User: An arginine on a strand marks the site this nanobody faces on its target, a VOC domain-containing protein.

Target sequence: MAAPRSLFHLAYHVRDLNVSRQFYKSVLGCREGRSTDTWVDFDFFGHQISLHLGEPFKTTNTGKVGDHMVPMPHLGVILEYPEWRSLADRLIDAKTEFVMEPQIRFEGQPGEQYTMFFRDPSGNPIEVKGFKDLATVYNA

Starting nanobody: EVQLVESGGGLVQPGRSLTLSCAASGFTSRIFFMGWYRQAPGKQRELVAAIVNGIAYYADSVKGRFTISRDNAKNSIYLQMNSLRPEDTALYYCAAESLSSSDLYWGQGTQVTVSS

The two are predicted to dock like this:
């Protein structure tokens, strides 16, 4: 078995903890961790995020991705394709207003990947990439 | 320019109903969050109800009494407020955020006063 890898941790503000719980738990499928009246942890696809009640950080639509200008900064995770596909289907079923709809990029090339980009209820931008083989995430 | 225009506030007796409306204009991308906040004198602004990506959310204090709905064609939301109580007295603000914006946009507010 592979040795354990370090976990990533990110904290950011959300406008409402209960609305955020419903989104991260019920829509994204994340497991809730510890919490207080002012913050809640989630297991975000094997990494830890902490959602703190407060004013979200500002973003600018300055990241060029193909024909899109995406919010900067943003949170992302890279998933194996079956998990990415399952999540994309749930988000489509939930009528998500995507920044970038679930789509393939670099089809037929070494860097072939799937991506989707959306915002949480507080406007925090999230990109989720999918690869059929995680060994290829840096291939061009 | 982005504008949010609320209407429908007023003075009503306890137990009665009001419908608030908010029309959005000037957004250049799809609105993913649209909702109602309220602020009573001396209190912090609080979320009342919102539609986020087609899913309605409600504050516990209004669940079962208030219903939010959205007309995407008109970029409008409505708040049906039934069984109003004196503690619902507040300035009600419409708020919206689009896929291209970095902040909530706010309306000017419409006053709801529930008094016998």
């Amino acid at each position: 078995m592979a040795a354990p890898r370090s976990l990533f941790h990110l904290a950011y503000h959300v406008r409402d903890l209960n609305v955020s719980r419903q989104f991260y738990k019920s829509v994204l499928g994340c497991r809730e961790g510890r919490s207080t009246d002012t913050w809640v942890d989630f297991d975000f696809f094997g990494h830890q995020i902490s959602l703190h009640l407060g004013e979200p950080f500002k973003t600018t639509n300055t990241g060029k991705v193909g024909d899109h200008m995406v919010p900067m900064p943003h949170l992302g995770v890279i998933l194996e394709y079956p998990e990415w596909r399952s999540l994309a289907d749930r988000l489509i079923d939930a009528k998500t207003e995507f920044v970038m709809e679930p789509q393939i990029r670099f089809e037929g090339q070494p860097g072939e990947q799937y991506t989707m980009f959306f915002r949480d209820p507080s406007g925090n931008p999230i990109e989720v990439k999918g690869f059929k083989d995680l060994a290829t995430v840096y291939n061009a | 320019e982005v504008q949010l225009v609320e209407s429908g506030g007023g003075l009503v007796q306890p137990g009665r109903s009001l419908t608030l409306s908010c029309a959005a204009s000037g957004f250049t991308s799809r609105i993913f969050f649209m909702g109602w906040y309220r602020q009573a004198p001396g209190k912090q602004r609080e979320l009342v109800a919102a539609i986020v990506n087609g899913i309605a959310y409600y504050a516990d204090s209004v669940k079962g009494r208030f219903t939010i709905s959205r007309d995407n064609a008109k970029n409008s939301i409505y708040l049906q407020m039934n069984s109003l109580r004196p503690e619902d007295t507040a300035l009600y603000y419409c708020a919206a955020e689009s896929l291209s914006s970095s902040d909530l946009y706010w309306g000017q507010g419409t006053q709801v006063t529930v008094s016998s």

How do they meet?

Model: That arginine, target R119, lies against binder F32 and hydrogen-bonds to the CDR3 backbone. Binder R30 forms a salt bridge with target E97, while the binder's own E97 pairs with target R15. Numbering is sequential along each chain. All structures and binding outcomes here are computed predictions, not measurements.

User: Each trial changes the parent, the best binder so far. Does D103G leave binding better or worse?

Model: Better, by prediction, so it becomes the parent. In CDR3, D103 forms a salt bridge with target K58 but sits near the negative target E55. Glycine only grazes target R15. Relief from repulsion may outweigh the lost bridge.

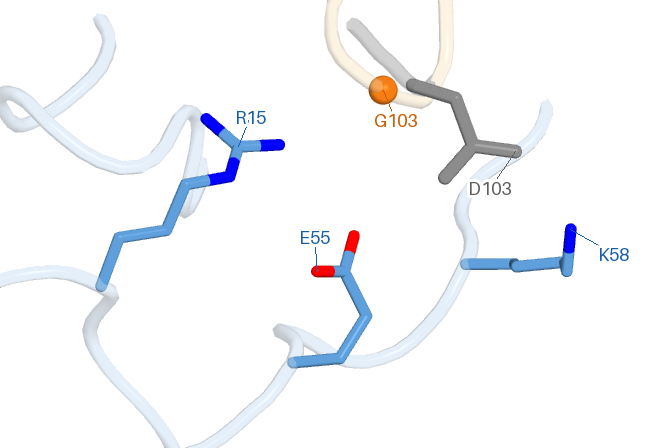
D103G, with the old side chain gray, the new residue orange, and target R15, E55 and K58 blue. The close-ups each come from a single predicted structure, whose polar contacts are dashed; the description keeps to bonds found in a majority of the models.

User: Is binding lower or higher after N53G?

Model: Far lower, as predicted. In CDR2, N53 rests on target T96 and hydrogen-bonds to the backbone of target E97 and R119. Glycine has no side chain to do this, and the variant has no reliable pose, suggesting that this parent depends on those contacts.

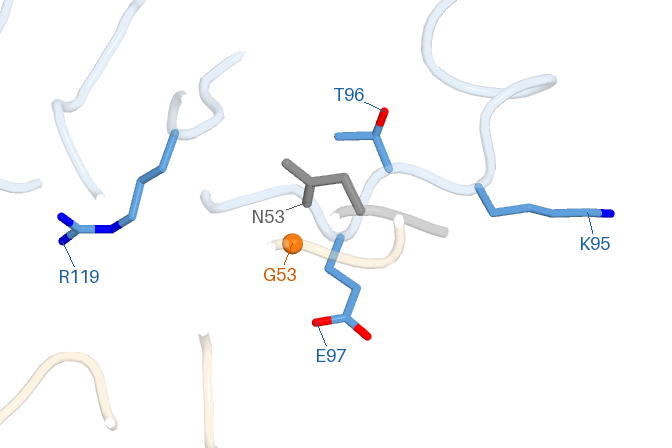
N53G beside target T96, E97 and R119.

User: Good or bad for binding: S100Q+G103D?

Model: Very bad, computationally. These CDR3 positions only brush target N61 and R15, respectively, yet the variant cannot be placed confidently. Aspartate merely restores the starting residue, so the bulkier glutamine may add a penalty of its own.

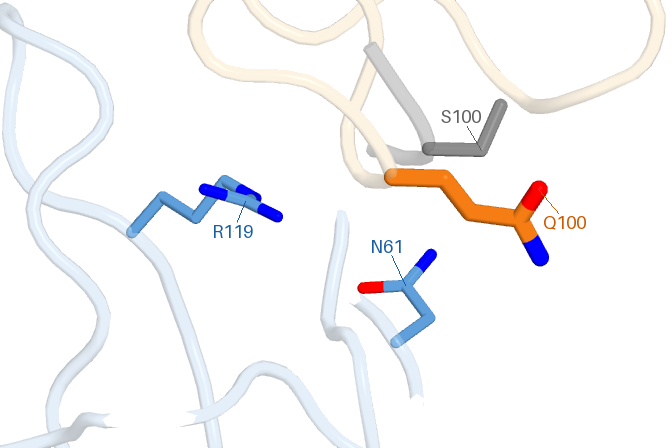
S100Q laid onto the parent's pose, near target N61 and R119.

User: Does L99V+S102M weaken binding?

Model: Yes, predicted binding falls sharply. In CDR3, L99 lies against target E97 and V99, its backbone bonding to target R119, while S102 skims target K58 and T59. No convincing pose remains. The shorter valine, the longer methionine or both could be responsible.

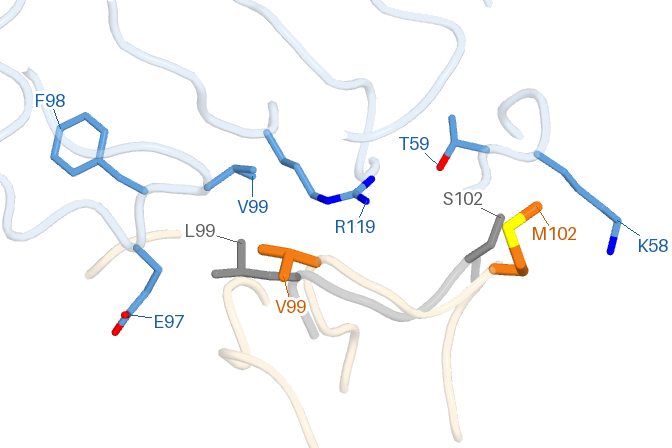
L99V+S102M on the parent's pose, with target K58, T59, E97, V99 and R119.

User: Would Y57H hurt how the binder sticks?

Model: Yes, it is predicted to hurt badly. Y57 in CDR2 leans on the target's helical V19 and Q22. Histidine leaves the placement uncertain, perhaps because its smaller, more polar ring covers that patch poorly.

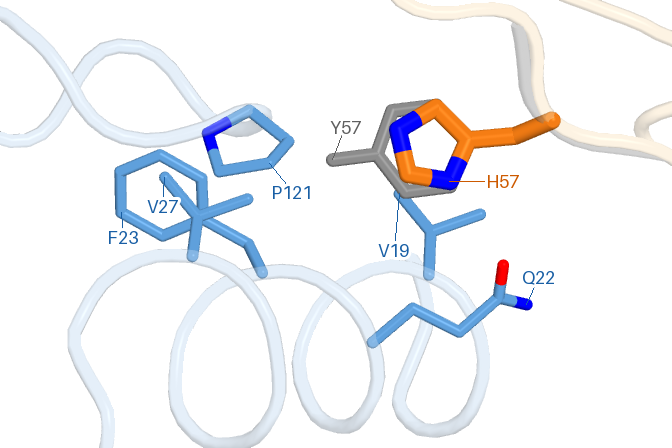
Y57H on the parent's pose, facing target V19 and Q22.

User: Does F33Y+N53S bind less or more avidly than the parent?

Model: About equally avidly, by prediction, so the parent stays. In CDR1, tyrosine turns a glancing contact with target P121 into fuller packing. Serine loses asparagine's bonds to the target backbone but still touches target T96 and hydrogen-bonds to it. Binder G54 also gains a backbone bond with target A94.

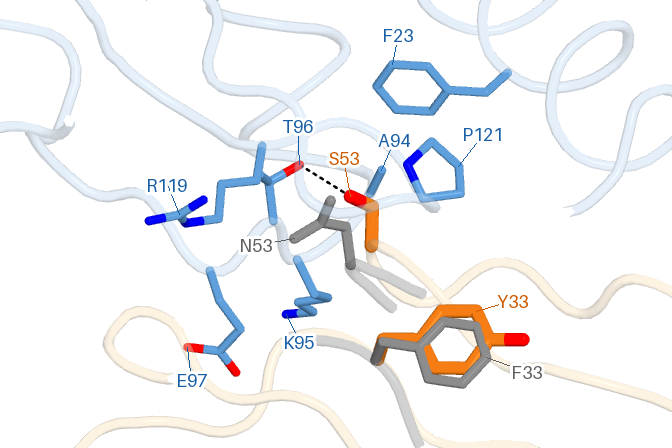
F33Y+N53S among target A94, T96, E97, R119 and P121.

User: Does F33Y alone leave binding better or worse?

Model: Far worse in the prediction, with no dependable pose. The light contact of binder F33 with target P121 does not explain why one added hydroxyl costs so much. N53S apparently compensates when the two come together.

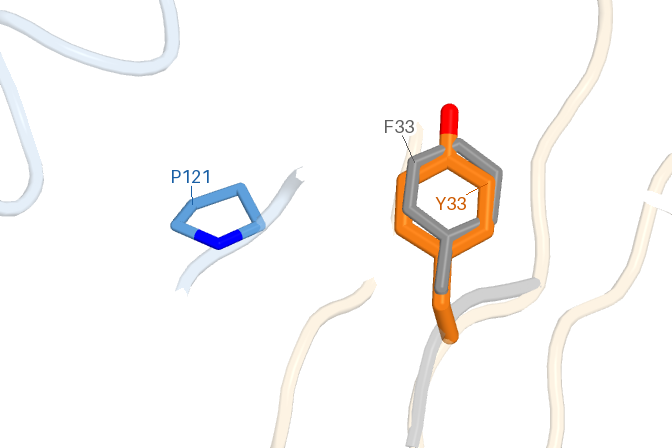
F33Y on the parent's pose, beside target P121.

User: Is binding lower or higher after L99N?

Model: Much lower, as modelled. Asparagine is close to leucine in size but polar, and the binder finds no clear placement. Packing against target E97 and V99 probably needs leucine's nonpolar surface.

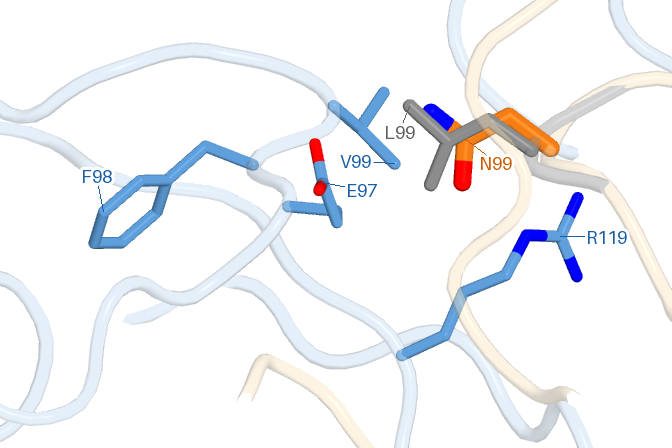
L99N on the parent's pose, with target E97, F98, V99 and R119.

User: Good or bad for binding: L99S?

Model: Very bad, by prediction, and again the pose is unresolved. Serine could in principle keep the backbone bond to target R119, so the loss more likely reflects missing side-chain packing.

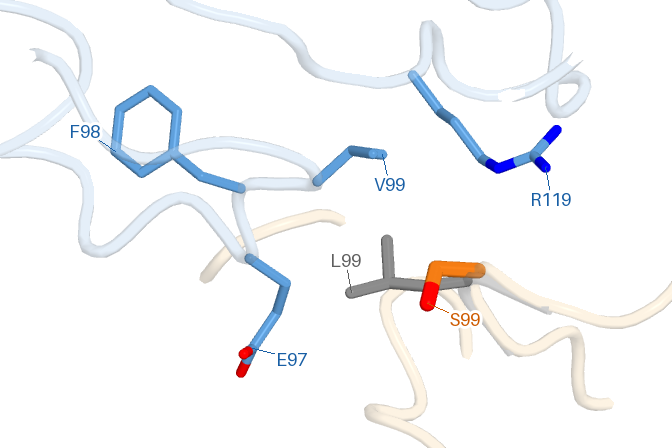
L99S on the parent's pose, near target E97, V99 and R119.

User: Does F32Q weaken binding?

Model: Yes, a large drop is expected. F32 in CDR1 nestles against target E97, R119 and G123, whereas the glutamine variant has no trustworthy pose. A flexible amide probably cannot replace a flat ring lying on backbone and the carbon stems of charged residues.

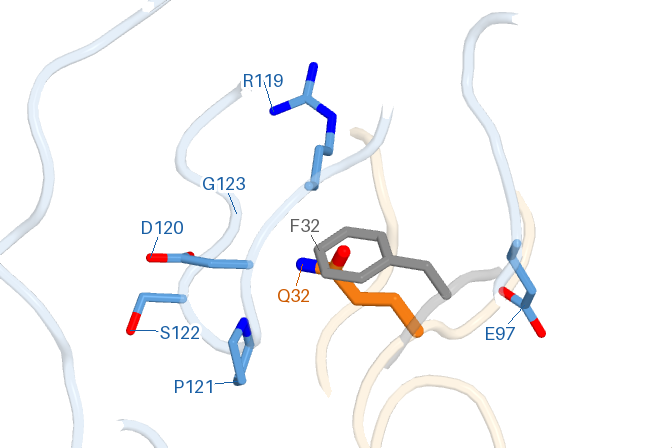
F32Q among target E97, R119, P121 and G123.

User: Would R30K+F32W hurt binding?

Model: Yes, it is predicted to hurt severely. R30 in CDR1 both touches and pairs with target E97, which binder F32 also contacts. Lysine keeps the charge and tryptophan the aromatic character, yet no firm pose emerges. Shape seems to matter, though neither change can be singled out.

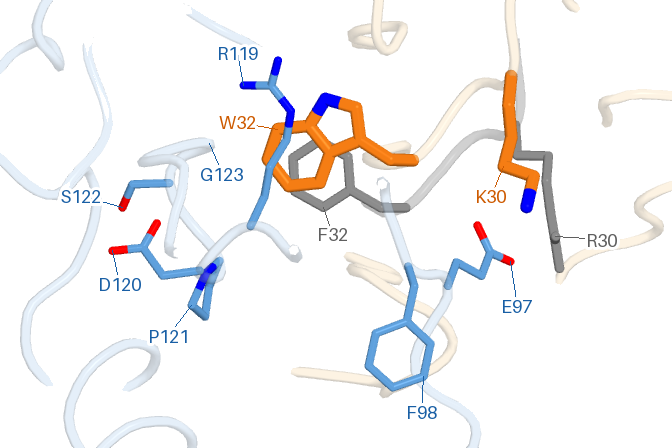
R30K+F32W near target E97, F98, R119 and G123.

User: Does Y57K bind less or more avidly?

Model: Far less avidly, as computed. A flexible, charged chain replaces the ring against target V19 and Q22, and the placement becomes unreliable. Together with histidine, this suggests that the helix prefers tyrosine's broad face.

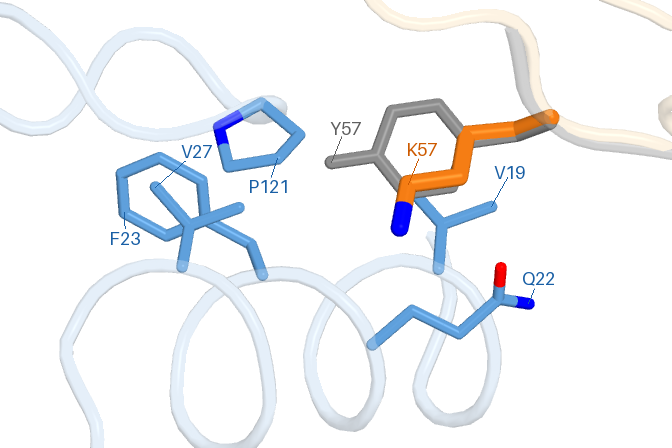
Y57K on the parent's pose, facing target V19 and Q22.

User: Does binder E97R+L104V leave binding better or worse?

Model: Far worse, by prediction, with no settled pose. Both CDR3 residues meet target R15 in the parent, glutamate through a salt bridge and leucine through packing. Arginine could repel it and valine could fall short of it, but this trial does not separate the two.

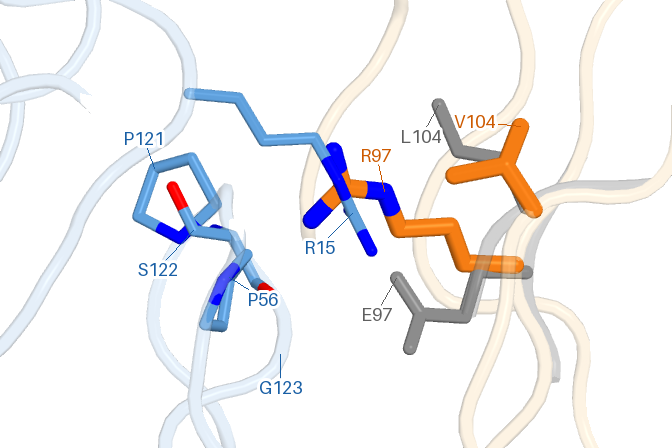
Binder E97R+L104V on the parent's pose, near target R15 and P121.

User: Is binding lower or higher after G54A?

Model: Higher, as predicted, and G54A joins D103G in the parent. This CDR2 glycine only skims target A94 and K95, while alanine settles against that lysine. The added methyl may repay two losses: binder N53's bond to the target R119 backbone and binder I55's contact with target A94.

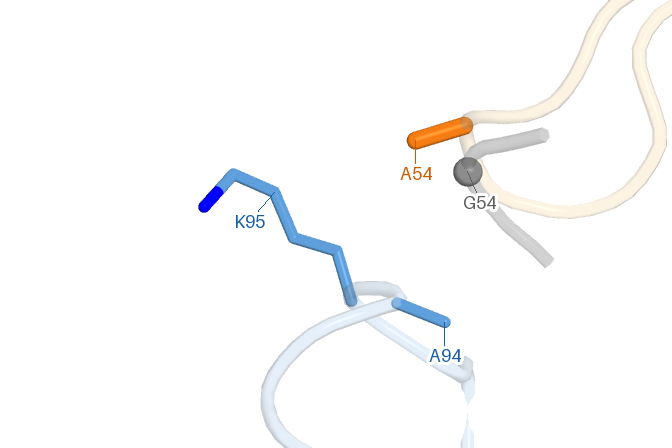
G54A beside target A94 and K95.

User: Good or bad for binding: F32H+G103T?

Model: Very bad, computationally. Binder F32 now covers target E97, R119, P121 and G123, while binder G103 brushes target R15. The variant cannot be placed reliably. A more polar ring, a less flexible CDR3 or both may be the cause.

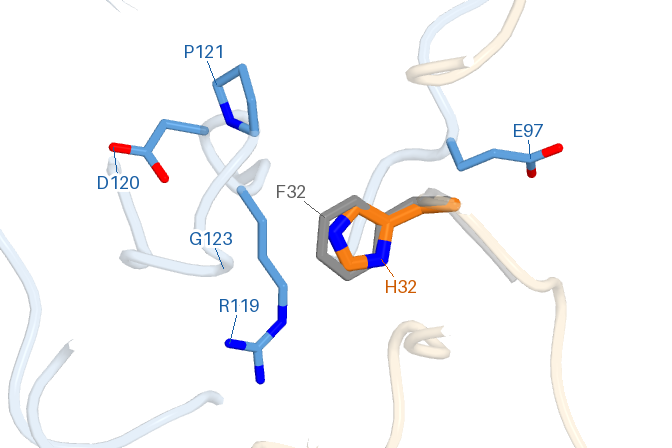
F32H on the parent's pose, with target E97, R119, P121 and G123.

User: Does binder N53G+E97Q weaken binding?

Model: No, it strengthens predicted binding, and both changes enter the parent. Glutamine trades the salt bridge with target R15 for a hydrogen bond. Glycine gives up target T96 and E97 and only grazes target A94 and K95, but binder A54 gains a backbone-to-backbone bond with target A94, and binder I55 regains its packing there.

CDR2 may settle closer without the asparagine. Since N53G alone fares badly in the earlier parent, its effect seems to depend on G54A, E97Q or both.

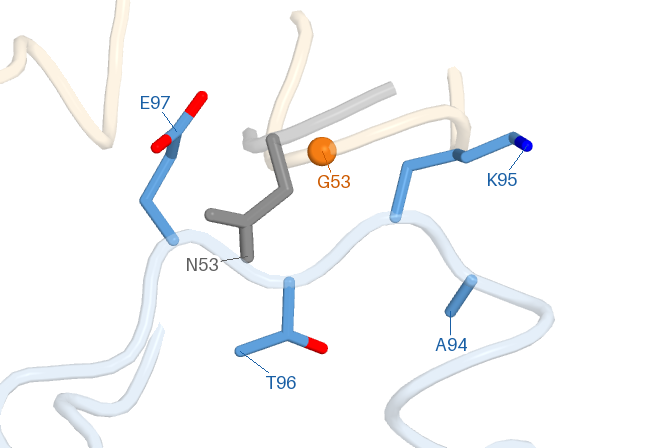
N53G beside target A94, K95, T96 and E97.

User: Would L99F hurt binding?

Model: Yes, it is predicted to hurt. Leucine here touches target E97 and F98, with a backbone bond to target R119. Phenylalanine extends the packing to target V99 and R119, but its backbone bonds to target N61 instead. Binder R30 loses packing against target E97, as does binder F32 against target P121, so the larger ring may unsettle its neighbors.

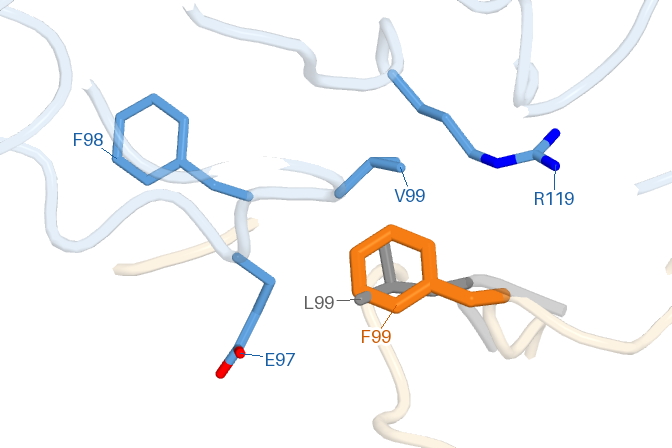
L99F among target E97, F98, V99 and R119.

User: Does the Q97S variant bind less or more avidly?

Model: Less avidly, as modelled. Serine loses the hydrogen bond to target R15, probably for lack of reach, and the pose shifts. Binder Y37 gains contacts with target D16, and binder F32 with target S122. However, binder R30 and F32 stop packing against target E97, and R30 loses its bond to the target F98 backbone.

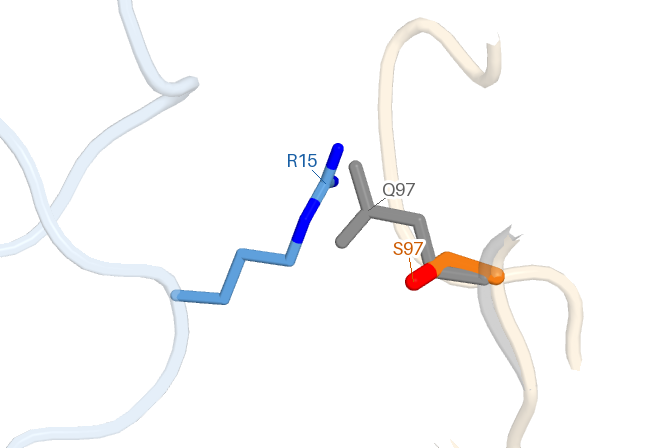
Q97S near target R15, with the parent laid onto the new pose.

User: Which design is best overall?

Model: The one carrying N53G+G54A+E97Q+D103G, which has a confidently modelled interface and is predicted to bind far better than the start.

Its sequence: EVQLVESGGGLVQPGRSLTLSCAASGFTSRIFFMGWYRQAPGKQRELVAAIVGAIAYYADSVKGRFTISRDNAKNSIYLQMNSLRPEDTALYYCAAQSLSSSGLYWGQGTQVTVSS

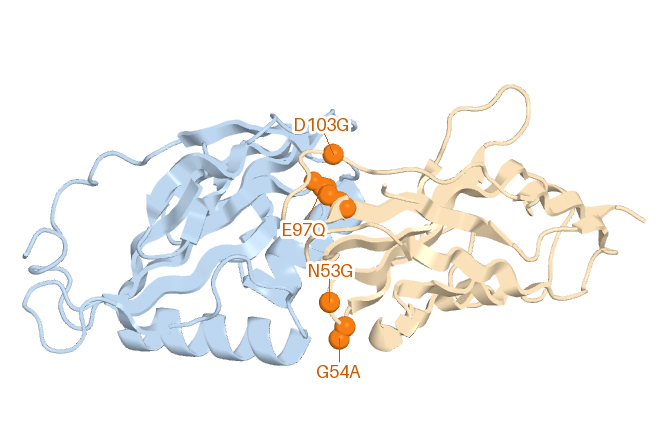
The final complex, with the target pale blue, the binder pale orange and side chains that differ from the start as orange spheres.

User: What does this target want from a binder?

Model: The predictions favor closely fitted hydrophobic side chains: binder F32 against target E97, R119, P121 and G123, binder L99 against target E97 and F98, and binder Y57 against target V19 and Q22. Around them, the best design keeps binder R30 paired with target E97, and meets target R15 with binder L104 and a long hydrogen-bonding residue at binder position 97.

They also favor small residues at binder positions 53 and 54, seen together with Q97, where the CDR2 backbone bonds to target A94, and glycine over aspartate at binder position 103, near target E55.

In the binder, they argue against polar replacements at 32 or 99, a bulky ring at 99, histidine or lysine at 57, serine at 97, and F33Y or N53G without supporting changes.